# Designing an antibody against a universal stress protein

A tryptophan in a loop marks one part of this site on a universal stress protein from Desulfovermiculus, with helices supplying much of the rest. Every structure and outcome here is computed, and none is measured.

Target: MESADLSIRGERILVALDGSAPSNQALERAISLAKKCEKCRGKIFLIRVLEMSGQEDEGAEGQNRLVEDMKKNLGQIEQEVKKQGLECESTVYTGPQIAPLIVQEAKDKDIDIIAMGTHGWTGETAIVAMGSVARKVLCTSPCPVLIIPPNISEQKQAECTRS

Starting antibody Fv: VH: EVQLVESGGGLVQPGKSLKLSCEASGFDEDVYQDHWVRQAPGRGLESVAYISVLDVIIKYADAVKGRFTVSRDNAKNLLFLQMNILKSEDTAMYYCARQIDYQLYWGQGTMVTVSS VL: DIQMTQSPSSLPASLGDRVTINCQASQDIGGYLNWYQQKPGKAPKLLIYYASNLADGVPSRFSGSGSGRDSSFTISSLESEDIGSYYCQQSLQDLLTFGPGTKLEIK

Computed backbone of the complex, before any changes:
């Protein structure tokens, strides 16, 4: 085991997950990127934020169950990432503002790249919140952000570039 | 030139098992997602299972959870669907499909008939 | 968990007609919605992706619009080769969900 001898630091990538296909695709891209360095060992950091919709009376037990379900799901994903030969850790946060929590985690963990989708699925009912989160993360991120856009054909992307 | 070819369908009795295979060829991409989608005769399309390229994310339709298992052998470019405890409502044409970006590439399908 | 509905289920139309098919999702899916055409005995063919983008090689008489929960698909002038079944499909979740389909027939 020569992990102590690796002088070249691998990529530290924070993946913001919300259960949507775009966020899971961001994870797949992050894993691929982290594996490109043969001489170094990348690390994947998984973050899931449960947005609190104010001071609702839905009860602490309901929110605790959601958090525990998210932790179980992230734990399963964490194990699959480790099977790819990467270090991985995961964190679930709750809070009123998703983007600041993602940005702060990136600072606290010395993240090289944040990976996320452009649109997403929010817990409990709403699907759209990650679009605005992605925009806010881009404006305040301490590091580069890898955004997985809505799927667009290569031909359509080339036309947009030319015009 | 890209191709997906399903095999393993047939007539089986309720409660029995069947394993479907899908052979992928001609694909260059290293990031994709694979699907099993079924279509009962005269009915619409129903997604059955999902597996990401690294097997990190796997999902099943509620109707088949606990009975079906999707898996892959990347060295042989094979995708599998193990179907256990088959029911008459599982009778359908089963397609494998590979998703690359927005596009799904489909096989021609293999028919599974569950009848006593 | 996302359920899709379509209307109408069957649509007889004449050549040259403007044809519109509607799709509803049980939840807000943003623009993560595709439209497929399926001919009998064939695999589905993608026509529209991300609500309004025309797939490669698809004629410009096809179009899509909508966002959130409600989307529509339009053929501006029906041609004989457009006969078949049409499905909407959400792409926000990993496990895809298709609408029940609309059978388009020439009367």
């Amino acid at each position: 085991m020569e992990s102590a001898d690796l002088s070249i630091r691998g990529e530290r990538i924070l993946v913001a997950l919300d259960g949507s296909a775009p966020s899971n695709q961001a994870l797949e891209r992050a894993i691929s990127l982290a594996k490109k360095c043969e001489k170094c060992r990348g690390k994947i950091f998984l973050i899931r934020v449960l947005e609190m919709s104010g001071q609702e009376d839905e009860g602490a037990e309901g929110q605790n169950r959601l958090v525990e379900d998210m932790k179980k799901n992230l734990g399963q994903i964490e194990q699959e990432v480790k099977k790819q030969g990467l270090e991985c850790e995961s964190t679930v946060y709750t809070g009123p503002q998703i983007a600041p929590l993602i940005v702060q985690e990136a600072k606290d963990k010395d993240i090289d790249i944040i990976a996320m989708g452009t649109h997403g699925w929010t817990g409990e009912t709403a699907i759209v919140a990650m679009g605005s989160v992605a925009r806010k993360v881009l404006c305040t991120s301490p590091c580069p952000v890898l955004i997985i856009p809505p799927n667009i054909s290569e031909q359509k992307q080339a036309e947009c570039t030319r015009s | 030139e890209v191709q997906l070819v399903e095999s393993g369908g047939g007539l089986v009795q309720p409660g029995k098992s069947l394993k479907l295979s899908c052979e992928a060829s001609g694909f260059d991409e290293d990031v994709y997602q694979d699907h099993w989608v079924r279509q009962a005769p005269g009915r619409g399309l129903e997604s059955v299972a999902y597996i990401s390229v690294l097997d990190v994310i796997i999902k099943y339709a509620d109707a088949v959870k606990g009975r079906f298992t999707v898996s892959r052998d990347n060295a042989k470019n094979l995708l599998f669907l193990q179907m256990n405890i088959l029911k008459s409502e599982d009778t359908a044409m089963y397609y494998c499909a590979r998703q690359i970006d927005y596009q799904l590439y489909w096989g021609q399908g293999t028919m599974v008939t569950v009848s006593s | 968990d996302i359920q899709m509905t379509q209307s109408p289920s069957s649509l007889p139309a004449s050549l040259g007609d403007r044809v519109t098919i509607n799709c509803q999702a049980s939840q807000d899916i943003g623009g993560y919605l595709n439209w497929y055409q399926q001919k009998p005995g064939k695999a589905p063919k993608l026509l529209i992706y991300y609500a309004s983008n025309l797939a490669d090689g698809v004629p410009s008489r096809f179009s899509g619009s909508g966002s959130g929960r409600d989307s529509s698909f339009t053929i501006s002038s029906l041609e004989s080769e457009d006969i078949g079944s049409y499905y909407c499909q959400q792409s926000l979740q990993d496990l895809l969900t298709f609408g029940p389909g609309t059978k388009l027939e020439i009367k």

Numbering runs sequentially along each chain. Antibody residues are labelled heavy or light, and all others belong to the target. Each mutant is made from and compared with the reference, the best design so far.

## Mutant 1

Problem: Do heavy V53S, heavy V56I and light L92N undermine the starting design?

Solution: No, they are predicted to build on it, and this becomes the reference. Heavy Ser53 hydrogen-bonds to Glu28, which valine only grazes. Heavy Ile56 keeps the packing on Ile31 and Glu80 and adds Gln84, while light Asn92 preserves a backbone hydrogen bond to Ala21. The pose shifts, gaining a salt bridge from heavy Asp101 to Arg29 but loosening light Tyr49. No single mutation can take the credit.

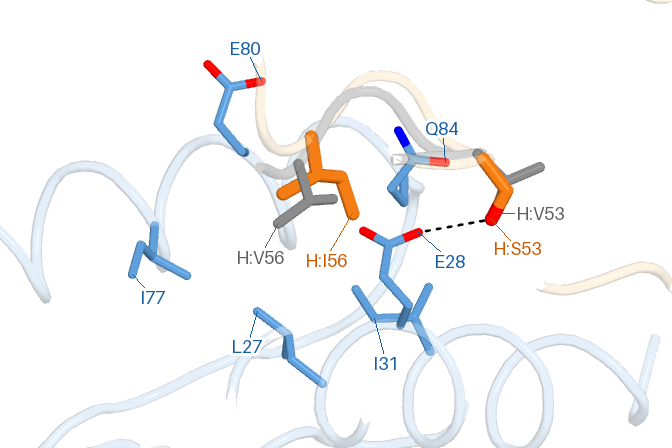
Heavy V56I and V53S near Glu28, Ile31 and Gln84, with old side chains gray, new ones orange and target residues blue. The close-ups each come from a single predicted structure, whose polar contacts are dashed; the description keeps to bonds found in a majority of the models.

## Mutant 2

Problem: Do heavy I56P, light Q93A and light D94N tend to improve or spoil binding?

Solution: They badly spoil predicted binding. No reliable pose emerges, so the cause is uncertain. At stake are heavy Ile56's helix packing and light Asp94's hydrogen bond to Asn24; light Gln93 only skims the target.

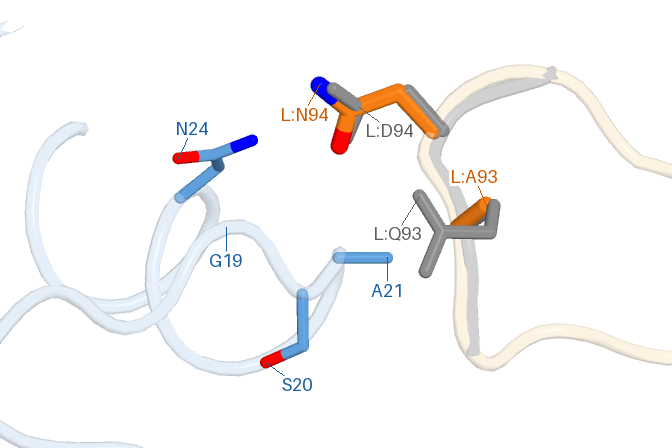
Light D94N and Q93A laid onto the reference pose near Ala21 and Asn24.

## Mutant 3

Problem: Do heavy I56N, light G31L and light N92L help or hurt?

Solution: They hurt greatly in the prediction. Heavy Asn56 keeps Glu80 but loses Ile31 and Gln84, perhaps because a polar amide suits that patch poorly. Light Leu31 finds no steady partner, and heavy Ser52 releases Glu28. New packing by light Leu92 on Pro22 and His119 does not compensate.

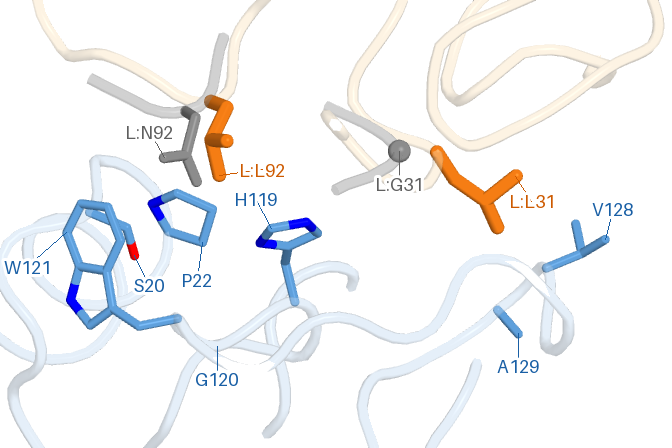
Light N92L and G31L near Pro22, His119 and Trp121.

## Mutant 4

Problem: Is the mutant with heavy I56P and light D94N a stronger binder?

Solution: No, it is predicted to be far weaker, with no dependable pose. Mutant 2 therefore does not need light Q93A to fail. Lost helix packing or lost charge beside Asn24 could be responsible.

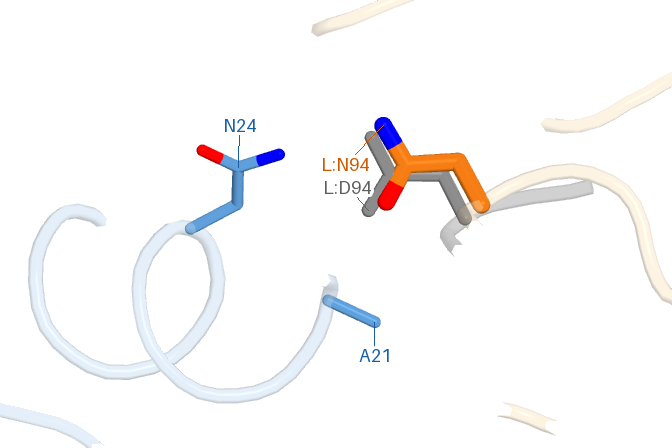
Light D94N laid onto the reference pose beside Ala21 and Asn24.

## Mutant 5

Problem: Do heavy I56Y, light G30T and light D94N make a weaker or stronger partner?

Solution: Far weaker, the prediction suggests. The antibody cannot be placed confidently, so contacts offer no explanation. Light D94N recurs in three failures, but always alongside a replacement of heavy Ile56.

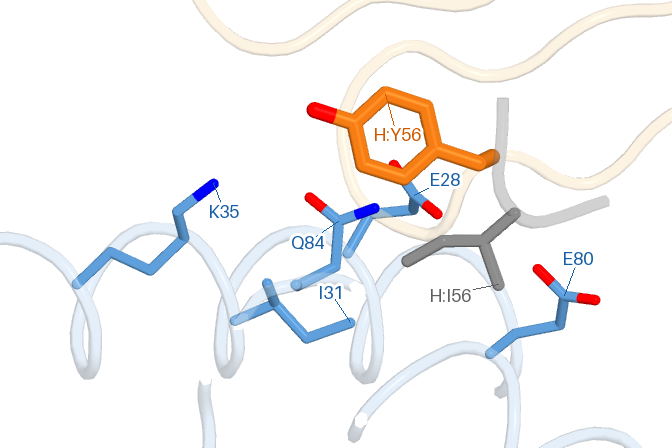
Heavy I56Y laid onto the reference pose near Ile31, Glu80 and Gln84.

## Mutant 6

Problem: With heavy L54Q, light G30Q and light Y50F, would the complex be more or less stable?

Solution: About equally stable, as modelled, so the reference stays. Heavy Gln54 packs on Ile31 and Gln84 as leucine does, light Gln30 adds a hydrogen bond to His119, and light Phe50 keeps Pro149 while reaching Val128. Losing the salt bridge from heavy Asp30 to Lys36 may offset these gains.

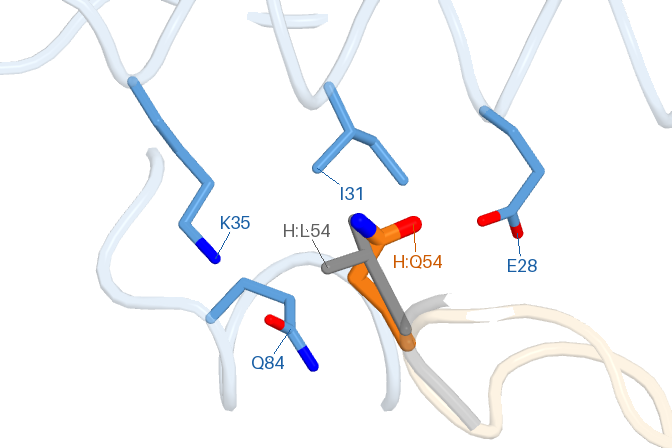
Heavy L54Q near Ile31 and Gln84.

## Mutant 7

Problem: Do light D28T and Y32L undermine what the reference does well?

Solution: Yes, they are predicted to undermine it. Light Tyr32 rests against Pro22, Thr118 and His119 and hydrogen-bonds to the Thr118 backbone. Leucine, lacking both ring and hydroxyl, keeps only Pro22. Light Thr28 adds little contact, and the salt bridges to Arg29 and Lys36 disappear.

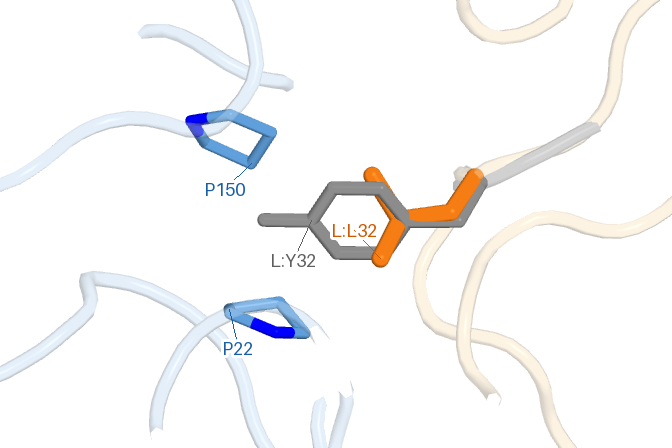
Light Y32L near Pro22 and Pro150, with the reference laid onto the new pose.

## Mutant 8

Problem: Do heavy V31Y, Q33N and S52Y improve or spoil binding?

Solution: They are expected to spoil it severely, and no trustworthy pose results. In the reference, heavy Val31 and Ser52 both sit against Glu28, so two tyrosines may crowd that helix.

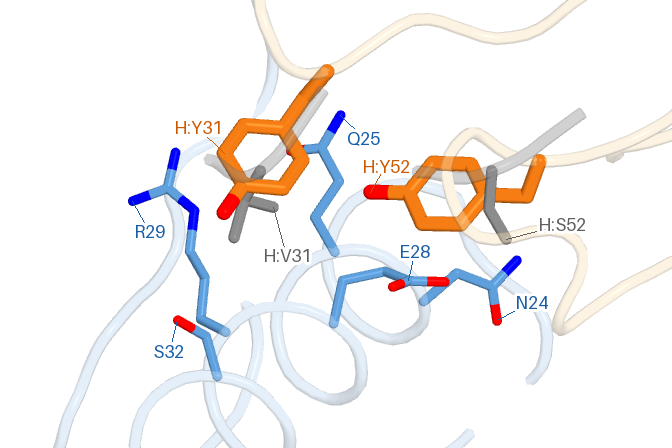
Heavy S52Y and V31Y near Glu28 and Arg29.

## Mutant 9

Problem: Do light Y32S and D94K help or hurt?

Solution: They hurt predicted binding badly, leaving the pose unresolved. Serine removes the ring that covers Pro22 and His119, while lysine reverses the charge facing Asn24. Either could matter.

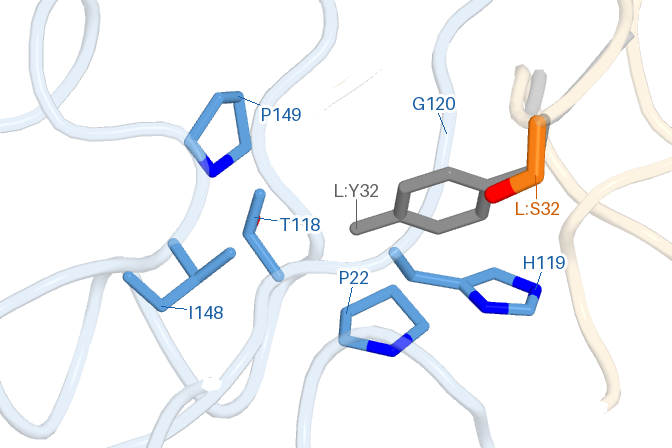
Light Y32S laid onto the reference pose near Pro22, Thr118 and His119.

## Mutant 10

Problem: Do heavy S53A, light Y50K and light D94E give a stronger binder?

Solution: No, it is modelled as weaker. Heavy Ala53 lacks serine's hydroxyl and bonds to Glu28 through backbone instead, and light Lys50 loses the ring's packing on Pro149. Light Glu94 still hydrogen-bonds to Asn24, but heavy Asp30 lets go of Ser32 and Lys36.

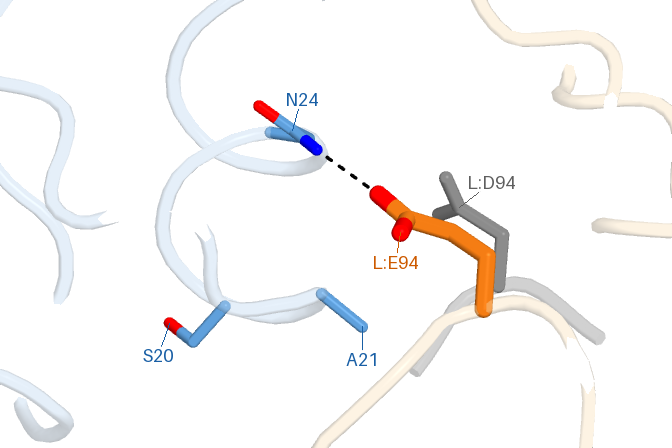
Light D94E near Ala21 and Asn24.

## Mutant 11

Problem: Do heavy Q99H, light A51L and light N53M make a weaker or stronger partner?

Solution: Weaker, it appears from the prediction. These positions have little target contact before or after, so the effect may be indirect: the pose shifts and both salt bridges, to Arg29 and Lys36, break.

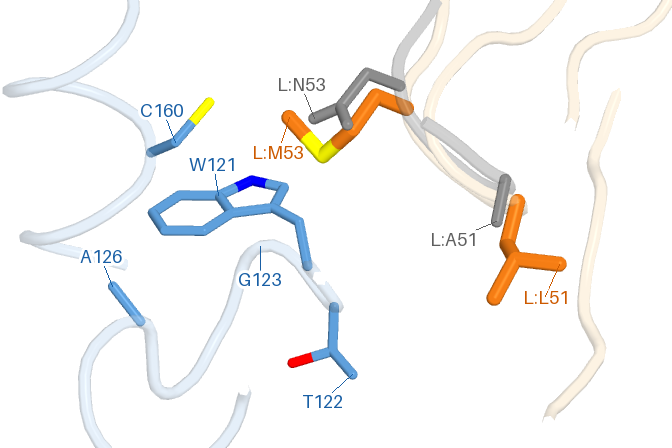
Light N53M and A51L near Trp121 and Thr122.

## Mutant 12

Problem: If heavy D55P, heavy Q99S and light S52T went in, would the complex be more or less stable?

Solution: More stable, as computed, and this becomes the reference. Heavy Asp55 has no steady contact, whereas proline nestles against Leu27, Ile31 and Glu80. A nonpolar ring plausibly suits this greasy patch and its acidic neighbour. The other two mutations make little or no contact, though their effects are not isolated. Heavy Gln33 takes over from heavy Ser52 at Glu28.

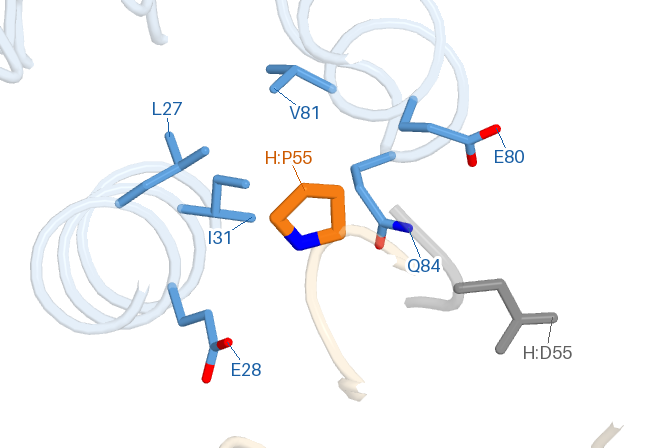
Heavy D55P near Leu27, Ile31 and Glu80, with the previous reference laid onto the new pose.

## Mutant 13

Problem: Do heavy V31R, heavy D101W and light G30Y undermine the new reference?

Solution: Yes, the predicted loss is large. Heavy Trp101 gives up the salt bridge to Arg29, and heavy Arg31 replaces valine's packing with a positive charge beside that same arginine. Attraction probably turns to repulsion, outweighing light Tyr30's contact with His119.

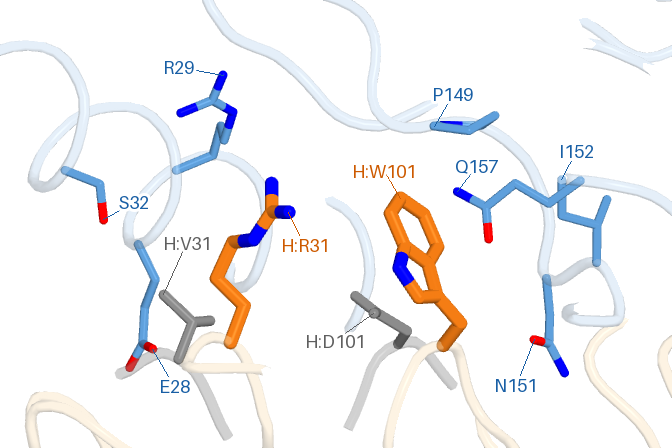
Heavy V31R and D101W near Arg29 and Asn151.

## Mutant 14

Problem: Do heavy S99Q and light G31F tend to improve or spoil binding?

Solution: They improve predicted binding, and both are kept. Light Phe31 trades glycine's backbone hydrogen bond with His119 for packing on Gly120 and Pro149, which may bury more surface. The restored heavy Gln99 only brushes Gln25, and heavy Tyr102 loses contact with Gln25 and Ile148.

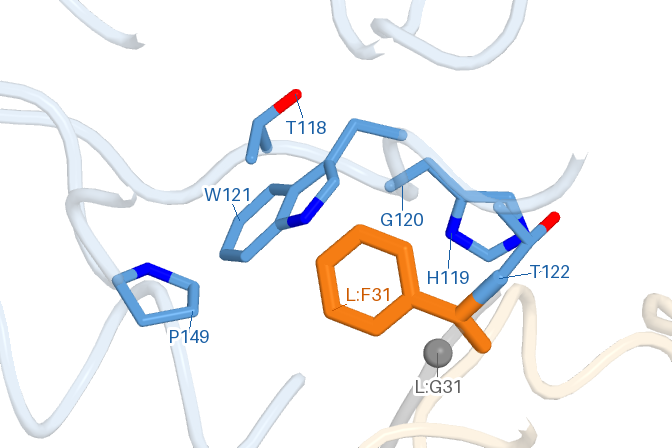
Light G31F near His119, Gly120 and Pro149.

## What the target wants

Mutant 14 is the best design, predicted to be far better than the start. It carries heavy V53S, D55P and V56I with light G31F, S52T and L92N.

Final design: VH: EVQLVESGGGLVQPGKSLKLSCEASGFDEDVYQDHWVRQAPGRGLESVAYISSLPIIIKYADAVKGRFTVSRDNAKNLLFLQMNILKSEDTAMYYCARQIDYQLYWGQGTMVTVSS VL: DIQMTQSPSSLPASLGDRVTINCQASQDIGFYLNWYQQKPGKAPKLLIYYATNLADGVPSRFSGSGSGRDSSFTISSLESEDIGSYYCQQSNQDLLTFGPGTKLEIK

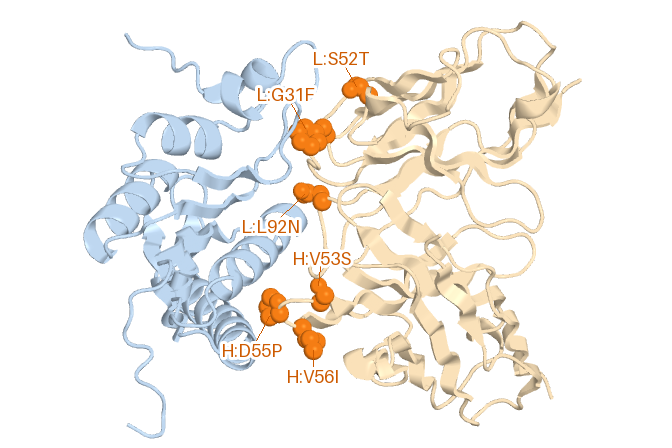
The final complex, target pale blue and antibody pale orange, with side chains that differ from the start as orange spheres.

On the helices, the predictions favor nonpolar heavy Leu54 and Pro55 over Ile31, compact heavy Val31 and acidic heavy Asp101 beside Arg29, and hydrogen bonds from heavy Gln33 to Glu28, heavy Asp30 to Ser32 and light Asp94 to Asn24. On the loops, they favor aromatic light Phe31, Tyr32 and Tyr50 around Pro149, with light Asn92's backbone holding Ala21.

They disfavor positive charge near Arg29, bulky residues crowding Glu28, loss of the light Tyr32 ring, and the tested replacements of heavy Ile56 and light Asp94. Because the mutations come in groups, each preference remains an inference.